The target is a SinR-like protein from Pseudomonadota.

Target sequence: MATTANYFMVFIKRNTSATLEDVKEKMNQALDWYRVQETLWIVYSTSDAEKLYARLSPLVKDEGSLFICKLDVNARQGWMGKDFWSWLRREDPKSQDKQ

Starting binder, a nanobody numbered sequentially along its chain: QVQLQESGGGLVQAGGSLRLSCKASGIISSLYITTWYRQAPGKERELVALIAPEGGILTVDSVKGRFTISRDNVQNTVYLEMNNLKPEDTAVYYCNARRAGQVDGYWGQGTQVTVSS

The two are predicted to dock like this:
Amino acid sequence: MATTANYFMVFIKRNTSATLEDVKEKMNQALDWYRVQETLWIVYSTSDAEKLYARLSPLVKDEGSLFICKLDVNARQGWMGKDFWSWLRREDPKSQDKQ
Amino acid sequence: QVQLQESGGGLVQAGGSLRLSCKASGIISSLYITTWYRQAPGKERELVALIAPEGGILTVDSVKGRFTISRDNVQNTVYLEMNNLKPEDTAVYYCNARRAGQVDGYWGQGTQVTVSS
């Protein structure tokens, strides 16, 4: 049975009682992640958006925000640092952008 | 610091099996993603299989059902069990270890796999 991995954009504003390490513990259940900035993560996972939501929602229920959207990383364009592009390309061997 | 050593490569006839090992000299913690890549002559390095810190596994379509990745935390070793090998599987196989959320990681020196028809 085939397993498919996808990239997800995750906007997460955690409860004040939740720590960054609490978020990382949940993120580490995925294949990989990259923290773009304080509230914006890219997550590489075999889970769907509903499972990712269930995993993260305890960290936001009181006063936070959580939005998850599957990305089509092959339809991409942007101006980002070299680390972001290197991270993204390593997890998608069929989509090799030249710089 | 982590140093990685691949072993288990060799010459095998089509339909045969090999088990590659990637042994770490340091601690492969639950925070390291371990990935097998391969590179055939004249081709770019490609991902083959990945095992994430908490045990999530990805195997690319071209080797699904034939290759299995696994980890032994006691031996600090990640394995790639390759069955029903084909000539197109001929390549140098590399292991890579990297922490989640980071770009930089550690590479082994590679082990040659040659599948004769």

All structures and all changes in binding described here are computational predictions, and none has been checked by experiment.

## Positions 33 and 52

What happens when the binder takes Ile33→Ala/Ala52→Leu? The mutant underperforms the starting design by a wide margin in silico and has no reliable pose. Ile33 in CDR1 had rested against the target's Asp32, and Ala52 in CDR2 against its Leu31. Shrinking one may leave a gap while enlarging the other crowds the same target strand, though either could be responsible.

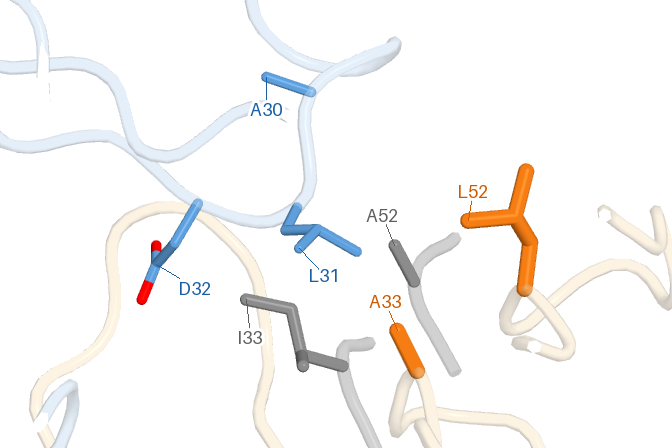
Ile33→Ala/Ala52→Leu beside target Ala30, Leu31 and Asp32, with old side chains gray, new ones orange and the target's residues blue. These views use one predicted model apiece and draw its polar contacts as dashes; a bond that most other predictions lack is treated as absent in the text.

## Positions 52, 54 and 100

How does Ala52→Tyr/Glu54→His/Ala100→Glu fare? It is predicted to be severely damaging, and again no trustworthy pose emerges. The original residues met the target's Leu31, its helical Asn28 and Gln29, and its Trp33, respectively. Both mutants that enlarge Ala52 lose the pose, suggesting little room there, although a charged CDR3 glutamate may also suit the tryptophan poorly.

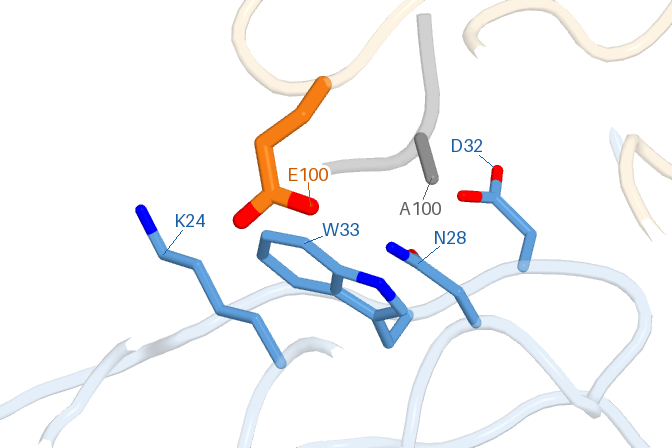
Ala100→Glu laid onto the earlier design's pose, near target Lys24, Asn28, Asp32 and Trp33.

## Positions 98 and 101

What does Arg98→His/Gly101→Tyr do in CDR3? The mutant is predicted to be tolerated, with no real gain, so the starting design remains the current lead. His98 gives up arginine's salt bridges to target Asp32 and Glu91, but also escapes the like charge of target Arg90. Tyr101 keeps a backbone hydrogen bond to Asp32 and trades the one with Trp33 for packing against that residue. The pose shifts, and gains may offset losses.

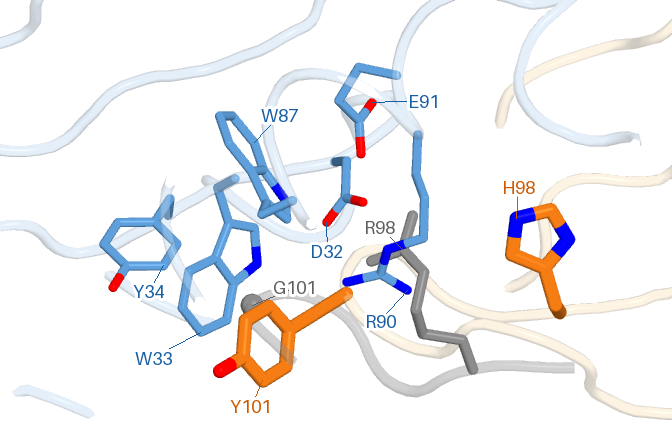
Arg98→His/Gly101→Tyr among target Asp32, Trp33, Tyr34, Trp87, Arg90 and Glu91.

## Positions 50 and 53

And Leu50→Ile/Pro53→Ile, both in CDR2? This mutant outperforms the start in silico and becomes the current lead. Ile50 keeps the hydrophobic contact with target Leu31. Where Pro53 only grazed Leu31, Ile53 lies against target Asn28, and the binder's Glu54 gains a backbone-to-backbone hydrogen bond with that asparagine. Binder Val103 also settles against target Arg90. Removing the proline may let the loop fit the helix more closely, but neither replacement is tested alone.

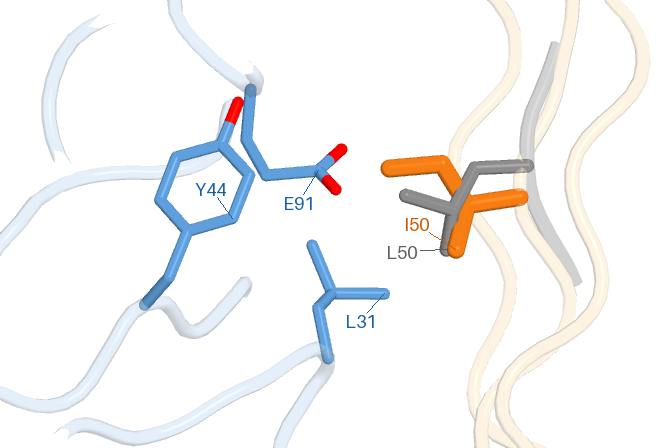
Leu50→Ile with target Leu31, Tyr44 and Glu91.

## Positions 53, 57 and 100

What comes of Ile53→Phe/Ile57→Thr/Ala100→Gly? It underperforms the current lead in silico and is dropped. Phe53 hardly reaches target Asn28, and the neighboring backbone bond from Glu54 disappears. Gly100, lacking alanine's methyl group, only brushes target Trp33. Position 57 stays at the margin with either side chain, so the looser fit at 53 and 100 seems the likelier cause.

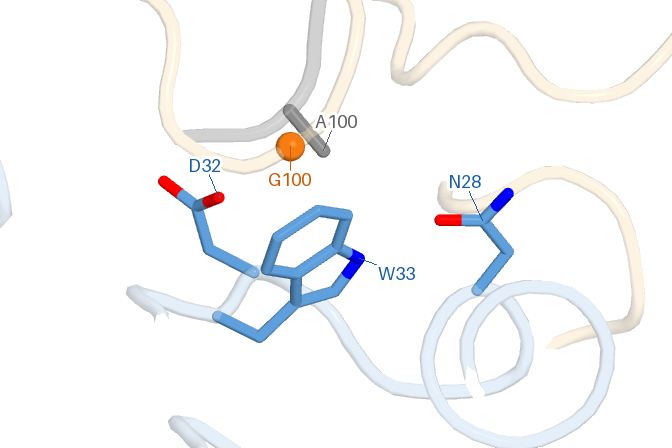
Ala100→Gly near target Asn28, Asp32 and Trp33.

## Positions 50, 56 and 58

How does CDR2 respond to Ile50→Val/Gly56→Leu/Leu58→Ile? The prediction is heavy damage. The shorter Val50 nearly loses target Leu31, while Ile58 keeps Leu31 but gives up target Ala5 and Tyr44. Leu56 adds contact with target Ala30 and Leu31, and the pose shifts. All three new side chains are hydrophobic, so this patch appears to need a particular shape as well as nonpolar chemistry.

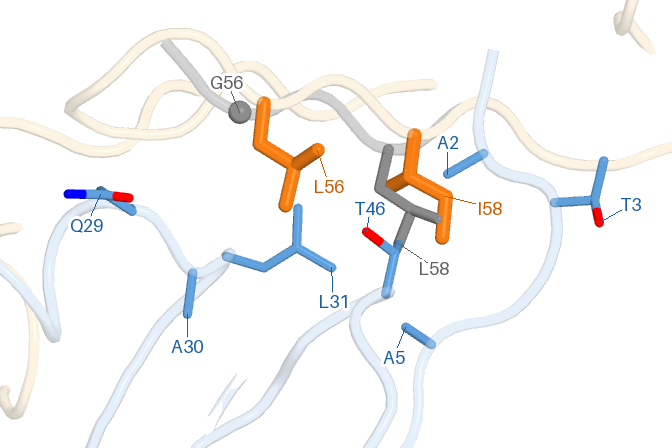
Gly56→Leu/Leu58→Ile near target Thr3, Ala5, Ala30, Leu31 and Thr46.

## Positions 32 and 100

What about Tyr32→Arg/Ala100→Pro? The pair is predicted to be advantageous and is carried forward as the current lead. In CDR1, Tyr32 had no lasting contact, whereas the long, flexible Arg32 reaches target Asn28. Pro100 sits against target Trp33 as alanine did, but its ring suits an aromatic partner and may stiffen CDR3. The gain comes even though binder Ile53 and Glu54 let go of Asn28.

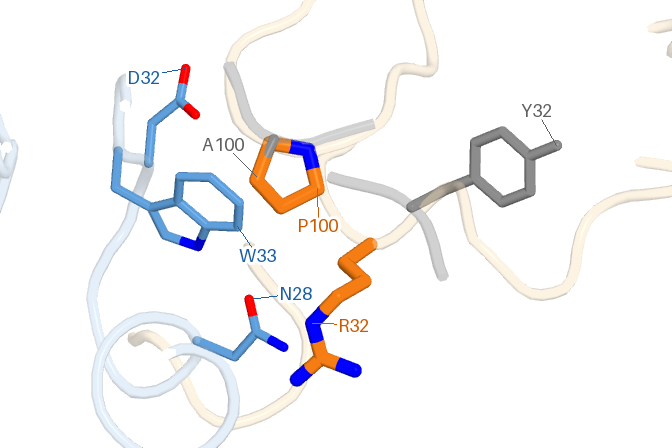
Tyr32→Arg/Ala100→Pro beside target Asn28, Asp32 and Trp33.

## Positions 56 and 100

Where does Gly56→Ala/Pro100→Ala leave the binder? In silico it falls far below the current lead. Ala100 still meets target Trp33, and Ala56 presses on target Leu31, which binder Ala52 now loses. Even a methyl group at 56 may disturb how CDR2 wraps that leucine. The proline's rigidity goes at the same time, so the cost cannot be assigned to one replacement.

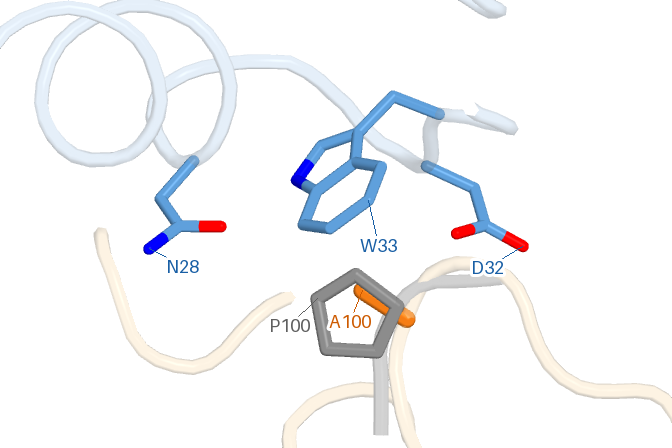
Pro100→Ala near target Asn28, Asp32 and Trp33.

## Positions 32 and 55

What is the effect of Arg32→Tyr/Gly55→Phe? It is predicted to be damaging, and the current lead stands. The restored Tyr32 fails to hold target Asn28. Gly55 had skimmed the target from Asn28 to Leu31, while Phe55 leans on Gln29. That contact and a new hydrogen bond from framework Tyr37 to the backbone of target Arg90 apparently do not repay the loss of arginine, glycine or both.

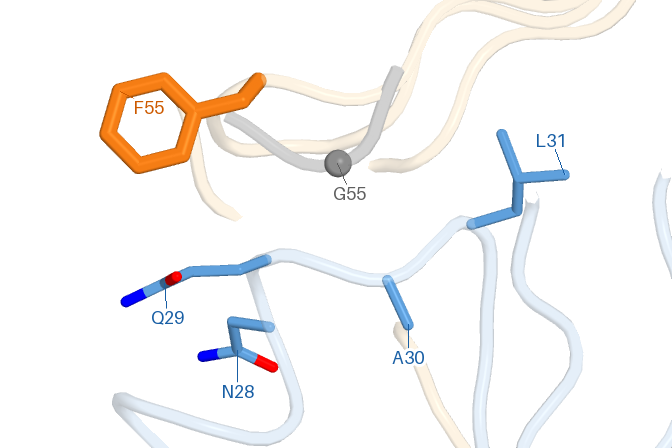
Gly55→Phe alongside target Asn28, Gln29, Ala30 and Leu31.

## Positions 33, 55 and 58

How does Ile33→Val/Gly55→Ala/Leu58→Val compare? This mutant underperforms badly in silico. Val33 no longer rests on target Asp32, and Val58 only skims the surface where leucine had nestled against target Thr4, Ala5 and Leu31. Ala55 meets target Ala30, but across the interface binder Val103 leaves target Ser86 and Trp87. Modest trims may add up to a much looser fit.

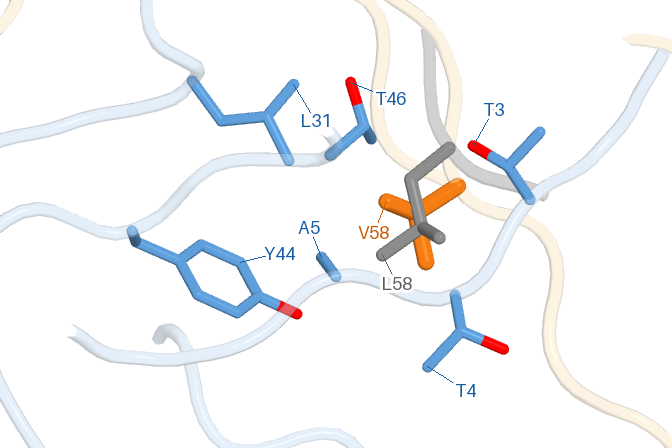
Leu58→Val near target Thr3, Thr4, Ala5, Leu31, Tyr44 and Thr46.

## Positions 56 and 101

What follows from Gly56→Leu/Gly101→Phe? A large loss is predicted. Leu56 again lies against target Ala30 and Leu31. Phe101 spreads over target Trp33, Tyr34 and Arg35, keeping the backbone bond with Trp33 but losing the one to Asp32. Since tyrosine at 101 was tolerated in another setting, while every mutant with a side chain at 56 fares very poorly, position 56 is the stronger suspect.

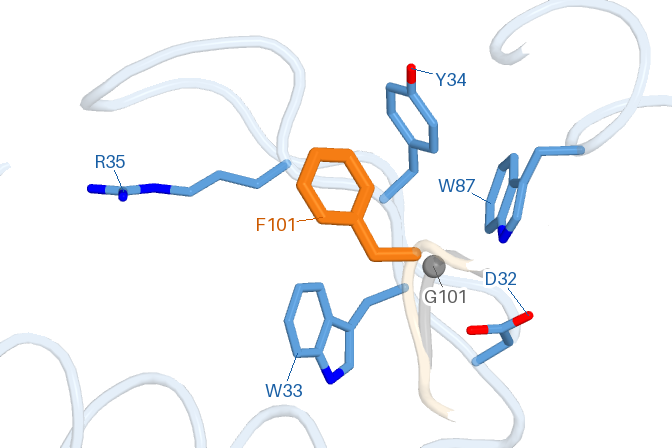
Gly101→Phe with target Asp32, Trp33, Tyr34, Arg35 and Trp87.

## Positions 99 and 102

What does Arg99→Leu/Gln102→Arg bring to CDR3? It is essentially neutral in silico and is not kept. Neither residue at 99 holds the target, and both at 102 only graze target Trp87, which may explain the indifference. Elsewhere, binder Tyr37 gains a hydrogen bond to target Glu91, and Ile53 takes over from Arg32 at target Asn28, without net benefit.

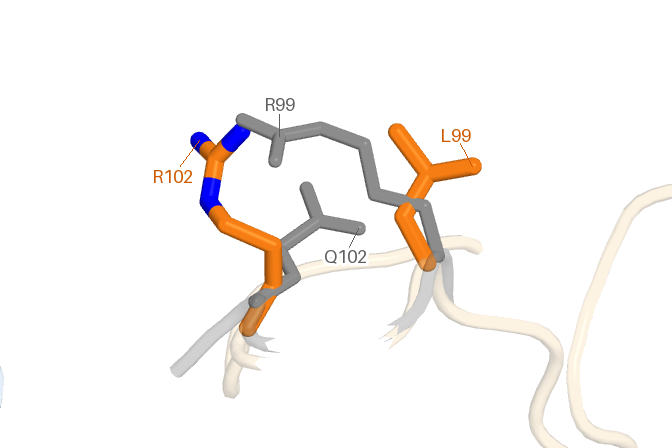
Arg99→Leu/Gln102→Arg, with no target residue close enough to be drawn.

## Positions 55 and 101

And if the binder receives Gly55→Ile/Gly101→Ser? The predicted damage is severe. Ile55 meets target Gln29. Ser101 retains the backbone bonds to target Asp32 and Trp33, adds a hydrogen bond to Trp33's backbone and touches Tyr34. These richer contacts do not explain the result. One possibility is strain, since glycine permits backbone angles that are costly for other residues, especially a branched one such as isoleucine.

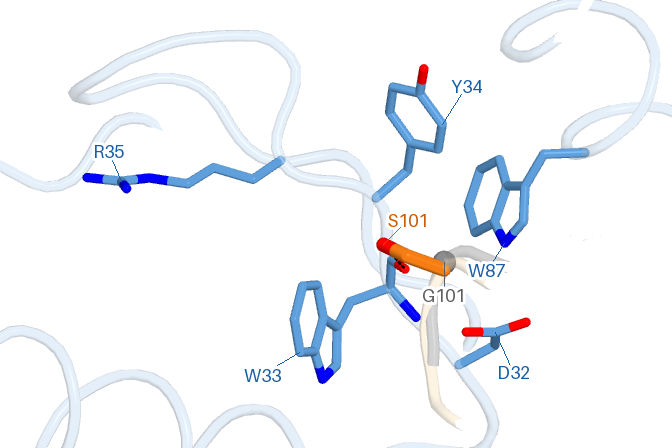
Gly101→Ser with target Asp32, Trp33, Tyr34, Arg35 and Trp87.

## Positions 32 and 102

How does Arg32→Tyr/Gln102→Asn turn out? It underperforms the current lead in silico. Asn102 stays on the fringe of target Trp87, much like glutamine, whereas Tyr32 again loses target Asn28, although binder Ile53 and Glu54 move in. Both mutants that restore the tyrosine fall behind, which suggests that arginine is the more useful residue at 32.

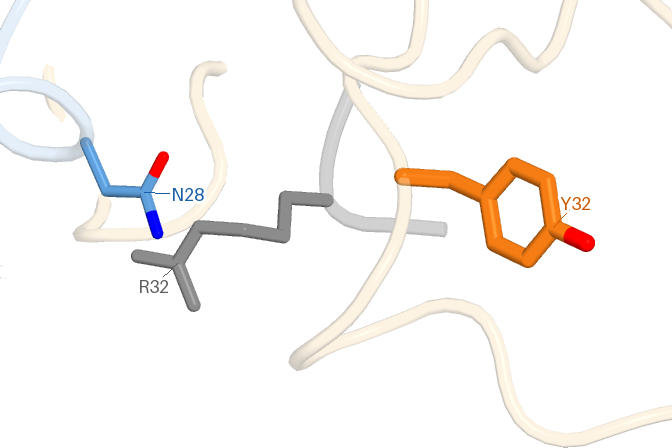
Arg32→Tyr beside target Asn28.

## Positions 57, 58 and 101

What happens with Ile57→Val/Leu58→Tyr/Gly101→Leu? The mutant is predicted to be highly damaging and finds no dependable pose. Ile57 was peripheral, but Leu58 fitted against target Thr4, Ala5 and Leu31, and Gly101 bonded to the target's Asp32 and Trp33 through its backbone. A bulky tyrosine may not fit leucine's niche, and Leu101 may disturb the backbone pairing, though without a pose this is conjecture.

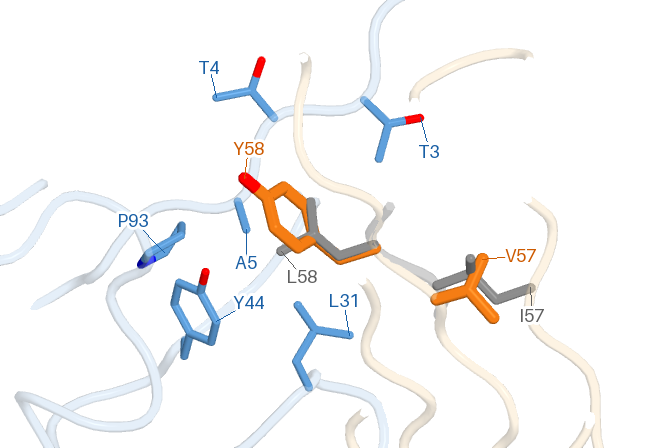
Ile57→Val/Leu58→Tyr near target Thr3, Thr4, Ala5, Leu31 and Tyr44.

## Positions 29, 57 and 99

What does Ser29→Leu/Ile57→Thr/Arg99→Leu do? It outperforms the current lead in silico and replaces it. Binder positions 29 and 99 have no stable contact before or after, and Thr57 only brushes target Leu31 and Thr46. Binder Tyr37 bonds to target Glu91, Ile50 closes on Leu31, and Ile53 replaces Arg32 at Asn28. Yet the same shifts accompanied Leu99 in the earlier neutral mutant, so contacts do not account for the gain. An indirect effect on loop shape is possible.

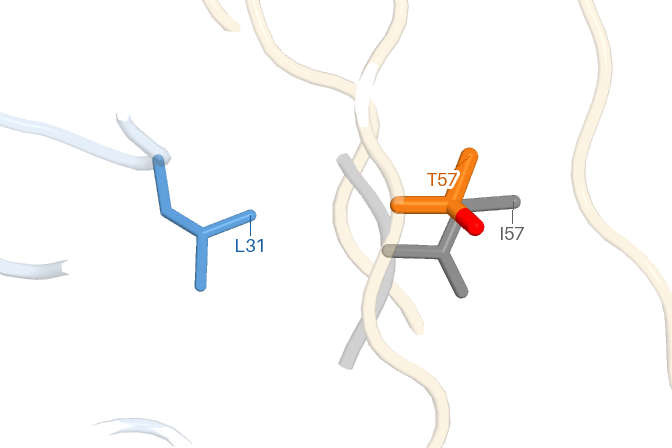
Ile57→Thr beside target Leu31.

## What this target wants from a binder

The best design carries Ser29→Leu/Tyr32→Arg/Leu50→Ile/Pro53→Ile/Ile57→Thr/Arg99→Leu/Ala100→Pro. It far outperforms the start in silico, with a confidently predicted interface.

Final sequence: QVQLQESGGGLVQAGGSLRLSCKASGIILSLRITTWYRQAPGKERELVAIIAIEGGTLTVDSVKGRFTISRDNVQNTVYLEMNNLKPEDTAVYYCNARLPGQVDGYWGQGTQVTVSS

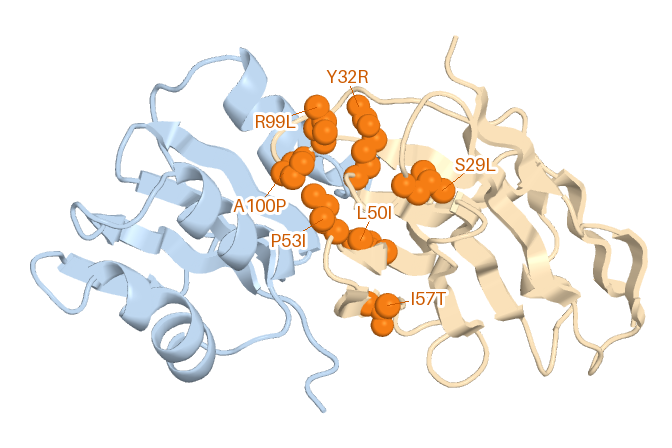
The whole final complex, with the target pale blue, the binder pale orange and side chains that differ from the start as orange spheres.

The predictions favor a closely fitted hydrophobic group around target Leu31: isoleucine at binder position 50, a small alanine at 52 and leucine at 58, with Ile33 against target Asp32. Beside the target's helix they favor Ile53 and Glu54, whose backbone bonds with Asn28. Arginine appears preferable to tyrosine at binder position 32, although its Asn28 contact does not persist in the final design.

In CDR3, the models favor Pro100 against target Trp33, Gly101 pairing through its backbone with Asp32 and Trp33, and nonpolar Val103 against Ser86 and Trp87. Target Glu91 takes a hydrogen bond from binder Tyr37 and a salt bridge from Arg98, though one mutant loses that arginine without net cost. Framework Lys64 adds hydrogen bonds to target Thr3.

The predictions argue against side chains at binder positions 55 and 56, bulk at 52, shortening Ile33 or Ile50, and reshaping Leu58. Gly101 is safest left alone, while 57, 99 and 102 appear more open to change. Because replacements always come in groups, these preferences are inferences, but across the mutants a close fit and retained glycines seem to matter more than added contacts.